Researcher: The target is a glycosyltransferase family 4 protein from Aeromonas, possibly a single domain of it.

Target sequence: MKKRCFNLAFIGRLDRHQKGLDFLTDVMKIVSERDDKFNYKLDVIGDGPYKNELIEQLSSVCNYSSNFSFCFHGWVENASNLMSQFDLIILPSRVEGIPTVLIEAIKNKVNIVAFNIDGVNKVLGPESLVTCFDTSMMADRIIDFCLSNIVTGYDKDYVDMLLNKDRFISEVFDAFNLSED

Starting nanobody, numbered sequentially along the chain: QVQLVESGGGLVQAGGSLRLSCAVSGRTDSILIMGWFRQAPGKEREFVAGIFWESGKTYVADSAKGRFTISRDNAKNSVYLQMDSLKPEDTALYYCAAIREGVIIVIGRPEHYVYWGQGTQVTVSS

In silico complex, binder last:
Amino acid sequence: MKKRCFNLAFIGRLDRHQKGLDFLTDVMKIVSERDDKFNYKLDVIGDGPYKNELIEQLSSVCNYSSNFSFCFHGWVENASNLMSQFDLIILPSRVEGIPTVLIEAIKNKVNIVAFNIDGVNKVLGPESLVTCFDTSMMADRIIDFCLSNIVTGYDKDYVDMLLNKDRFISEVFDAFNLSED
Amino acid sequence: QVQLVESGGGLVQAGGSLRLSCAVSGRTDSILIMGWFRQAPGKEREFVAGIFWESGKTYVADSAKGRFTISRDNAKNSVYLQMDSLKPEDTALYYCAAIREGVIIVIGRPEHYVYWGQGTQVTVSS
Repeated sequence: MKKRCFNLAFIGRLDRHQKGLDFLTDVMKIVSERDDKFNYKLDVIGDGPYKNELIEQLSSVCNYSSNFSFCFHGWVENASNLMSQFDLIILPSRVEGIPTVLIEAIKNKVNIVAFNIDGVNKVLGPESLVTCFDTSMMADRIIDFCLSNIVTGYDKDYVDMLLNKDRFISEVFDAFNLSED
Repeated sequence: QVQLVESGGGLVQAGGSLRLSCAVSGRTDSILIMGWFRQAPGKEREFVAGIFWESGKTYVADSAKGRFTISRDNAKNSVYLQMDSLKPEDTALYYCAAIREGVIIVIGRPEHYVYWGQGTQVTVSS
């Protein structure tokens, strides 16, 4: 007779400003306040300078919200192997190139919610893009993805182009024995 | 593996003070949170205070707020609970416990603490 639990994830470097980790705690607080019929678990996979502050802030949300919990894993090799465990990836970044998590989520058919920033907005369909930097709207979008049949769309031609570019660069490095450092 | 060893319990008069110590050994690099819990006879384990391992930020339960202080000595890998203005209702077995990476993190709930000490008895006489 337990409430259903939705499995959310953040995967990436724990950099406060670039990755919007200050937004992440606000978003999870709002989610827990606006939907009390279900439980939400956030898995945090990564490491970086904001690690300890993020854990403290998420712990504060847990103290006030019985329907929210989180798990911190640190850095995990091949995080793509974990993708099938998650209902939704949250990417609250202020600044991105093309993040690996975006491509891996698409390949594994895992839904994504992100702020509508340059780079990300060339890949993801509008259902996954939230007006920058409205944490209230992101919380509502998370709830919508968890409670409905919304599926993340993406620009297939653009993603295919990115995958060909990555393969070509890797082949050039291999062919010339270049260090990628 | 992490090992926790409490000390400092004993008998004290109401209004008195005790300082509990928890010596932490083993692989401490995975510890995120340390906590003190207590259990009186016939009651469930109760959160008393917690501390974030790296930052030293603390939380204290309402029943102990203003009377108990949790702290950490970085050089000695030890966690302390300073208990002042003790009352008979503080009589309990006191446990040190830890949350590590890879588990659900809720600072006030004992079921998420993976490592536990054996406990040290605190008895407050009226």

Modeller: Every structure and outcome here comes from computation, not from measurement in an assay.

Researcher: The first trial is S55T, in the nanobody's CDR2. How does it compare with the starting design, our reference?

Modeller: It is expected to bind about equally well. Serine donates or accepts hydrogen bonds through its hydroxyl, and here it bonds to the target's helical E56. Threonine keeps that bond and adds packing against the target's N52 and E56, without apparent benefit. The reference keeps serine.

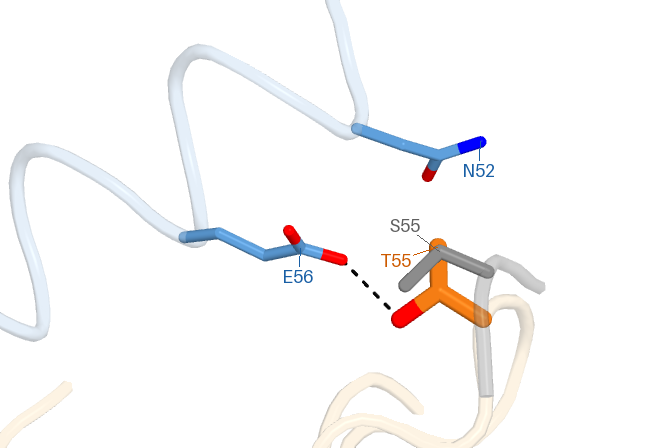
S55T beside target N52 and E56, with the old side chain gray, the new one orange and target residues blue. The close-ups each come from a single predicted structure, whose polar contacts are dashed; only those that persist from model to model count as bonds in the text.

Researcher: What about I105L, in CDR3?

Modeller: That is expected to be a much weaker binder. I105 lies against the target's F70, and their backbones hydrogen-bond like neighbouring strands in a sheet. With leucine, the model cannot place the nanobody reliably. Isoleucine branches close to the backbone and favors an extended strand, so its shape may matter as much as its hydrophobicity.

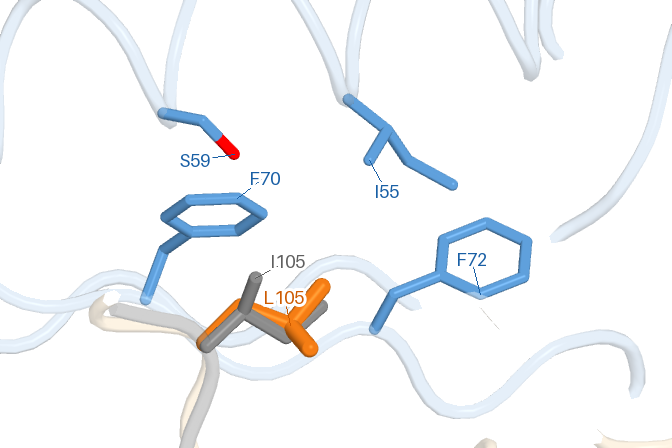
I105L with target I55, S59, F70 and F72.

Researcher: And F52Y, in CDR2?

Modeller: Predicted binding is much weaker. The binder's F52 rests on a target helix, across I55, E56 and S59. Tyrosine adds only a hydroxyl, yet the pose becomes uncertain. That polar tip may be hard to accommodate where the plain ring fits.

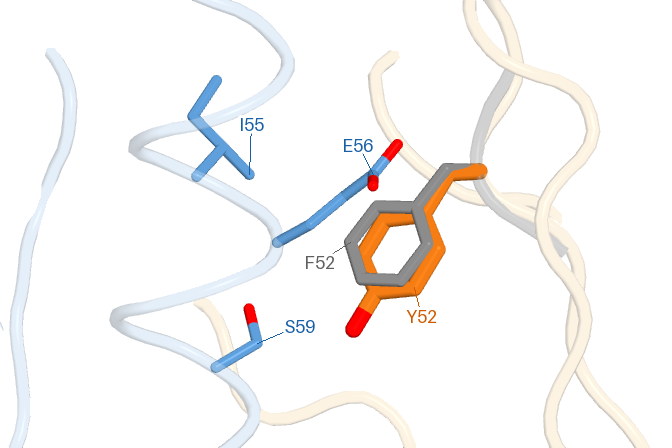
F52Y with target I55, E56 and S59.

Researcher: What does Y113R do, further along CDR3?

Modeller: It makes for a much weaker binder, by prediction, with no dependable pose. Y113 has no consistent contact with the target, so the contacts don't explain this. The ring might help hold the loop in shape.

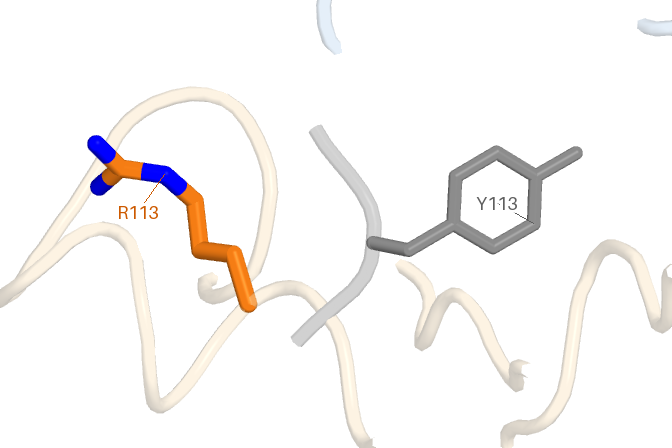
Y113R laid onto the reference pose, with no target residue near enough to draw.

Researcher: How does K57V fare, in CDR2?

Modeller: Expect a much weaker binder. The binder's K57 packs against the target's E56, and the valine variant finds no convincing placement. No salt bridge is predicted there, but lysine's reach and positive charge probably suit that acidic neighbour, and valine offers neither.

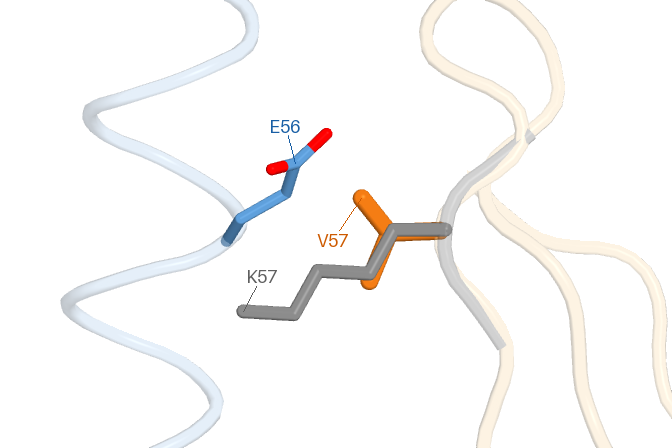
K57V laid onto the reference pose, with target E56.

Researcher: Next is V106F, in CDR3.

Modeller: This variant is expected to be a weaker binder. Valine sits against the target's C62, while phenylalanine leaves the complex poorly defined. A large, wholly nonpolar ring may be a poor match for that spot.

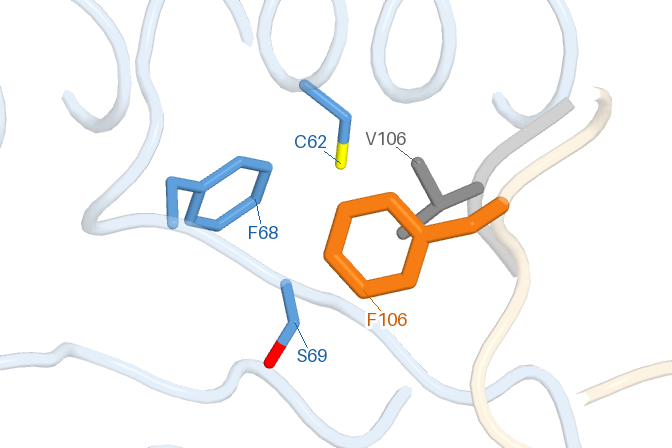
V106F with target C62, F68 and S69.

Researcher: And V103W, in the same loop?

Modeller: The prediction is a much weaker binder. V103 only grazes the target's F70, C71 and F72, but it lies between binder residues 102 and 105, which pair with that strand's backbone. Tryptophan gives no trustworthy pose, perhaps because its bulk obstructs the pairing.

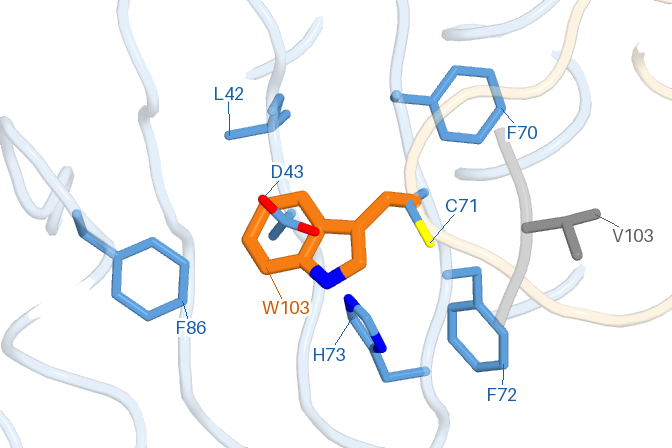
V103W laid onto the reference pose, with target L42, D43, F70, C71, F72, H73 and F86.

Researcher: What happens with E101L, also in CDR3?

Modeller: Expected binding is essentially unchanged. The binder's E101 forms a salt bridge with the target's K51 and packs against F72. Leucine retains the packing but cannot make the bridge. The binder's E54 takes over K51 and also hydrogen-bonds to the target's N52, while the binder's L32 loses touch with target I55. These shifts may roughly cancel, and the reference stays as it is.

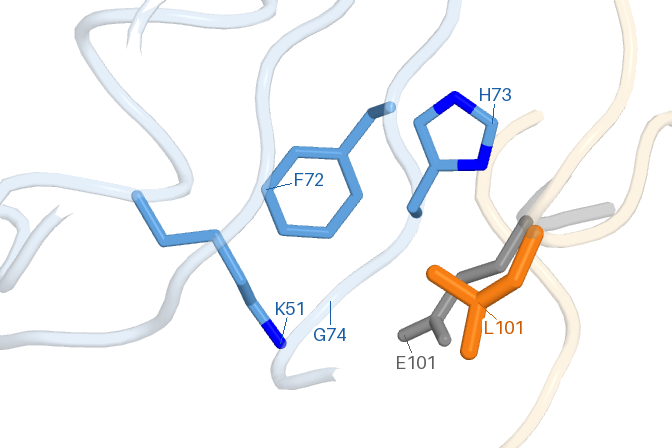
E101L with target K51, F72, H73 and G74.

Researcher: What about its neighbour, with G102Y?

Modeller: A much weaker binder is expected. G102 makes a backbone hydrogen bond with the target's F72, and with tyrosine no clear binding arrangement emerges. Glycine has no side chain and can adopt unusual backbone angles, either of which could allow this close approach.

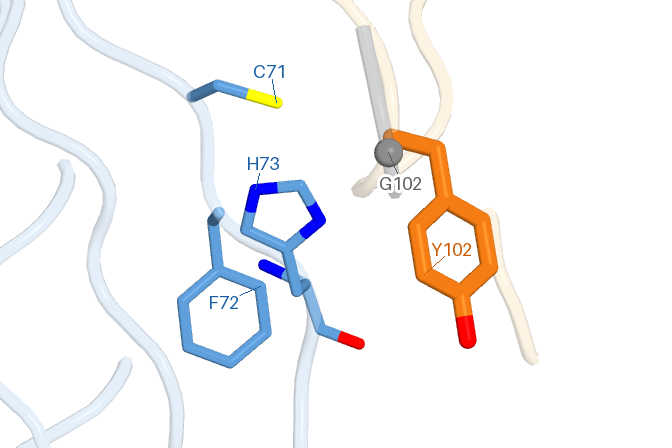
G102Y laid onto the reference pose, with target C71, F72 and H73.

Researcher: How does I33R do, in CDR1?

Modeller: It is predicted to bind much more weakly, and its position on the target is uncertain. I33 merely brushes the target's S59, too little to explain the loss. A long, charged arginine might crowd the interface or disturb the nanobody's own packing.

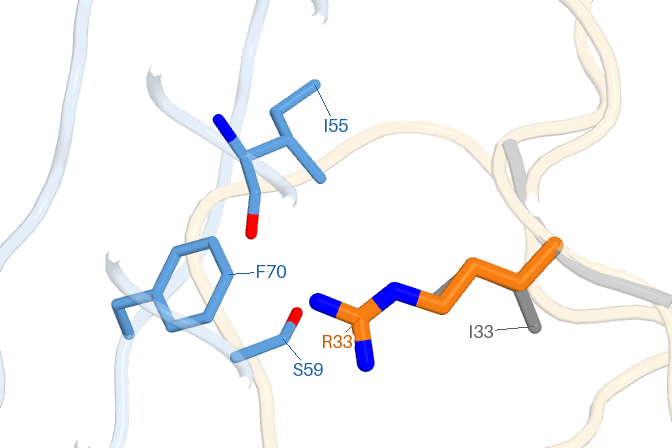
I33R laid onto the reference pose, with target I55, S59 and F70.

Researcher: Back in CDR2, what about S55M?

Modeller: Methionine is expected to give a weaker binder, and the model settles on no firm pose. It lacks the hydroxyl that serine uses to bond with the target's E56. Since threonine keeps the bond and is tolerated, a small hydroxyl-bearing side chain seems to suit this position.

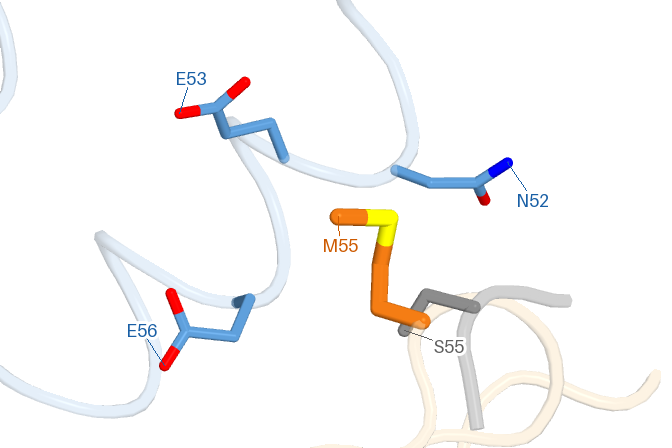
S55M with target N52, E53 and E56.

Researcher: And E101Q, in CDR3?

Modeller: That is expected to be a stronger binder. Glutamine gives up the salt bridge to the target's K51, stays against F72 and gains a hydrogen bond to the backbone of the target's H73. The binder's E54 again bridges to K51 and bonds with N52. Leucine brings that same E54 rearrangement without a net gain, so the advantage plausibly comes from glutamine's amide, which can hydrogen-bond where leucine cannot. E101Q is carried forward as the new reference.

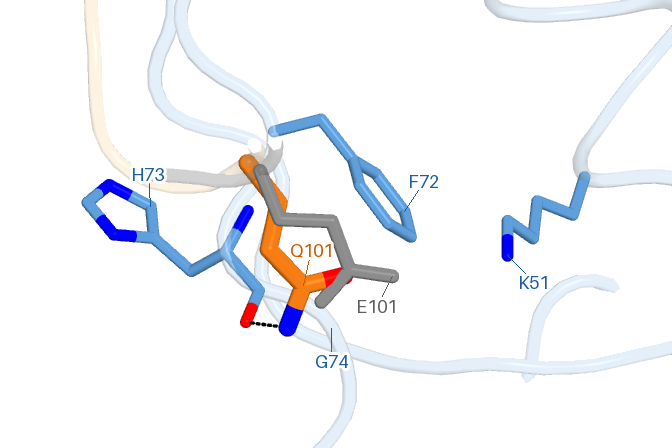
E101Q with target K51, F72, H73 and G74.

Researcher: On that reference, what does I107H do in CDR3?

Modeller: Predicted binding is weaker. Isoleucine hardly reaches the target's N63, whereas histidine packs against it and forms a hydrogen bond. The binder's I104 also picks up contact with the target's K41. These gains don't explain the outcome, and they show that extra contacts need not improve a design.

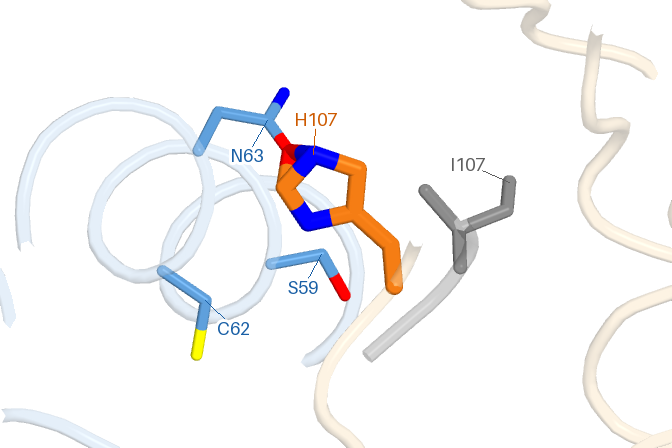
I107H with target S59, C62 and N63.

Researcher: What about F52Y, now alongside Q101?

Modeller: It is expected to be a weaker binder than the reference. This time there is a pose to read: tyrosine stays against the target's E56 and hydrogen-bonds to S59, but loses phenylalanine's packing on I55 and S59. The new bond apparently fails to repay that loss. Both backgrounds favor phenylalanine.

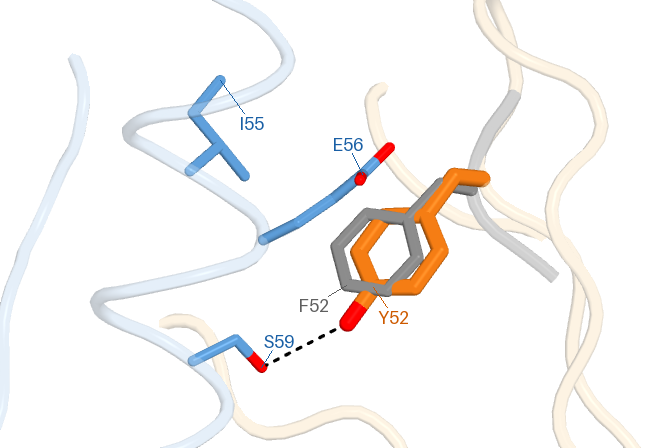
F52Y in the Q101 design, with target I55, E56 and S59.

Researcher: And E54Y, in CDR2?

Modeller: The expectation is a weaker binder. In the reference, E54 holds the salt bridge to the target's K51 and the hydrogen bond to N52. Tyrosine loses both and only skims N52. With binder position 101 now neutral, this glutamate probably matters as the charged partner for K51.

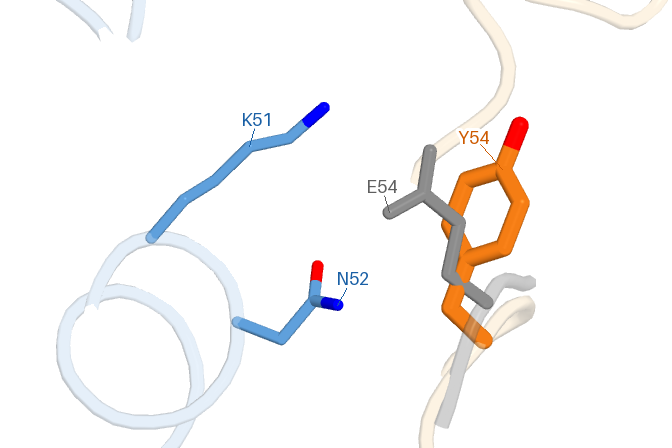
E54Y with target K51 and N52.

Researcher: How does L32H fare, in CDR1?

Modeller: It comes out as a much weaker binder in the prediction. The binder's L32 nestles against the target's F72, and histidine leaves the docking unresolved. A flat, polar ring is probably a poor substitute for leucine on this hydrophobic patch.

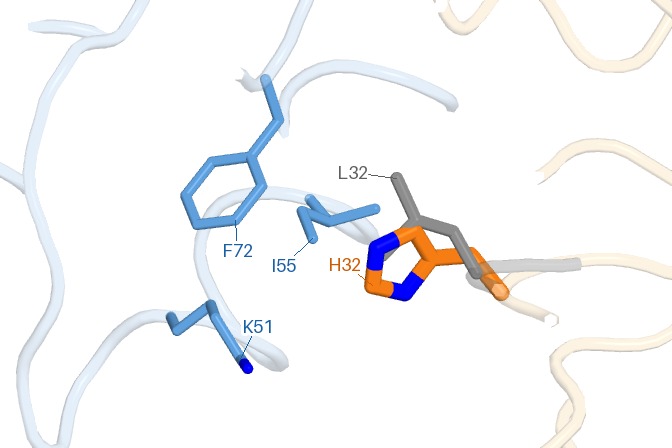
L32H with target K51, I55 and F72.

Researcher: What about V106H, in CDR3?

Modeller: Histidine here is expected to make a stronger binder. In this reference, V106 has no lasting contact with the target. H106 packs against the target's C62 and hydrogen-bonds to its backbone. Phenylalanine cannot make that bond, which may explain why the two rings differ, although it was tried before E101Q. V106H is carried forward.

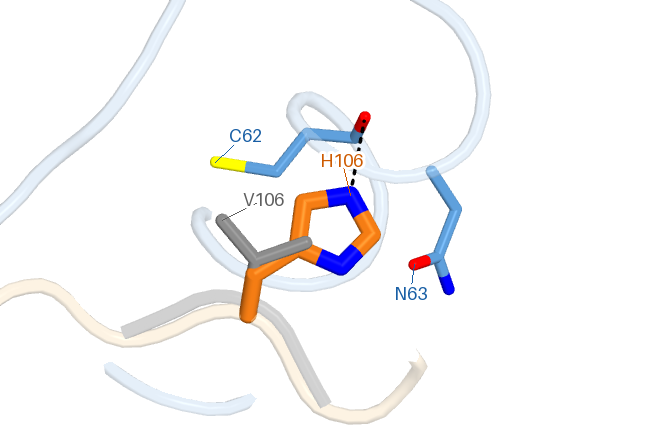
V106H with target C62 and N63.

Researcher: Which design is best overall?

Modeller: The one combining E101Q and V106H. It is expected to be a much stronger binder than the starting nanobody, though its modelled interface is only moderately confident.

Final sequence: QVQLVESGGGLVQAGGSLRLSCAVSGRTDSILIMGWFRQAPGKEREFVAGIFWESGKTYVADSAKGRFTISRDNAKNSVYLQMDSLKPEDTALYYCAAIRQGVIIHIGRPEHYVYWGQGTQVTVSS

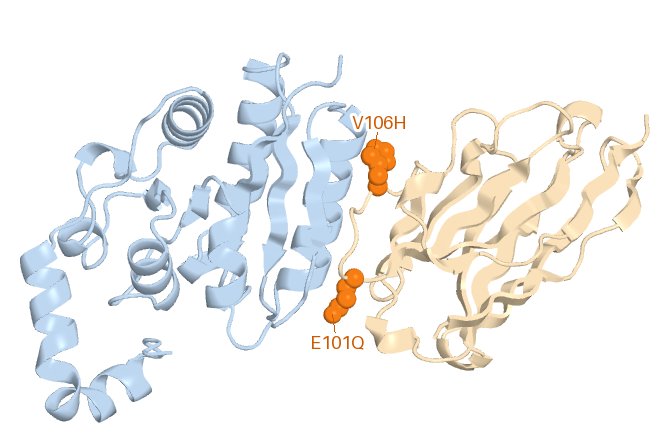
The whole final complex, with the target pale blue, the binder pale orange and the changed side chains, Q101 and H106, as orange spheres.

Researcher: So what does this target want from a binder?

Modeller: The predictions favor a CDR3 that pairs with the target's strand, with glycine at binder position 102 against F72 and isoleucine at 105 against F70. On either side, they favor side chains that hydrogen-bond to the target's backbone: glutamine at 101 for H73 and histidine at 106 for C62.

The binder's L32 and F52 supply nonpolar packing, L32 on the target's I55 and F72, and F52 along the helix from I55 to S59. That helix's polar residues are best met by glutamate at binder position 54, for K51 and N52, and by serine or threonine at 55 and lysine at 57, for E56.

The predictions disfavor large aromatics at binder positions 102 and 103, phenylalanine at 106, polar rings at 32 and 52, and even leucine at 105. They also favor keeping the binder's I33, I107 and Y113, although these make little or no contact with the target.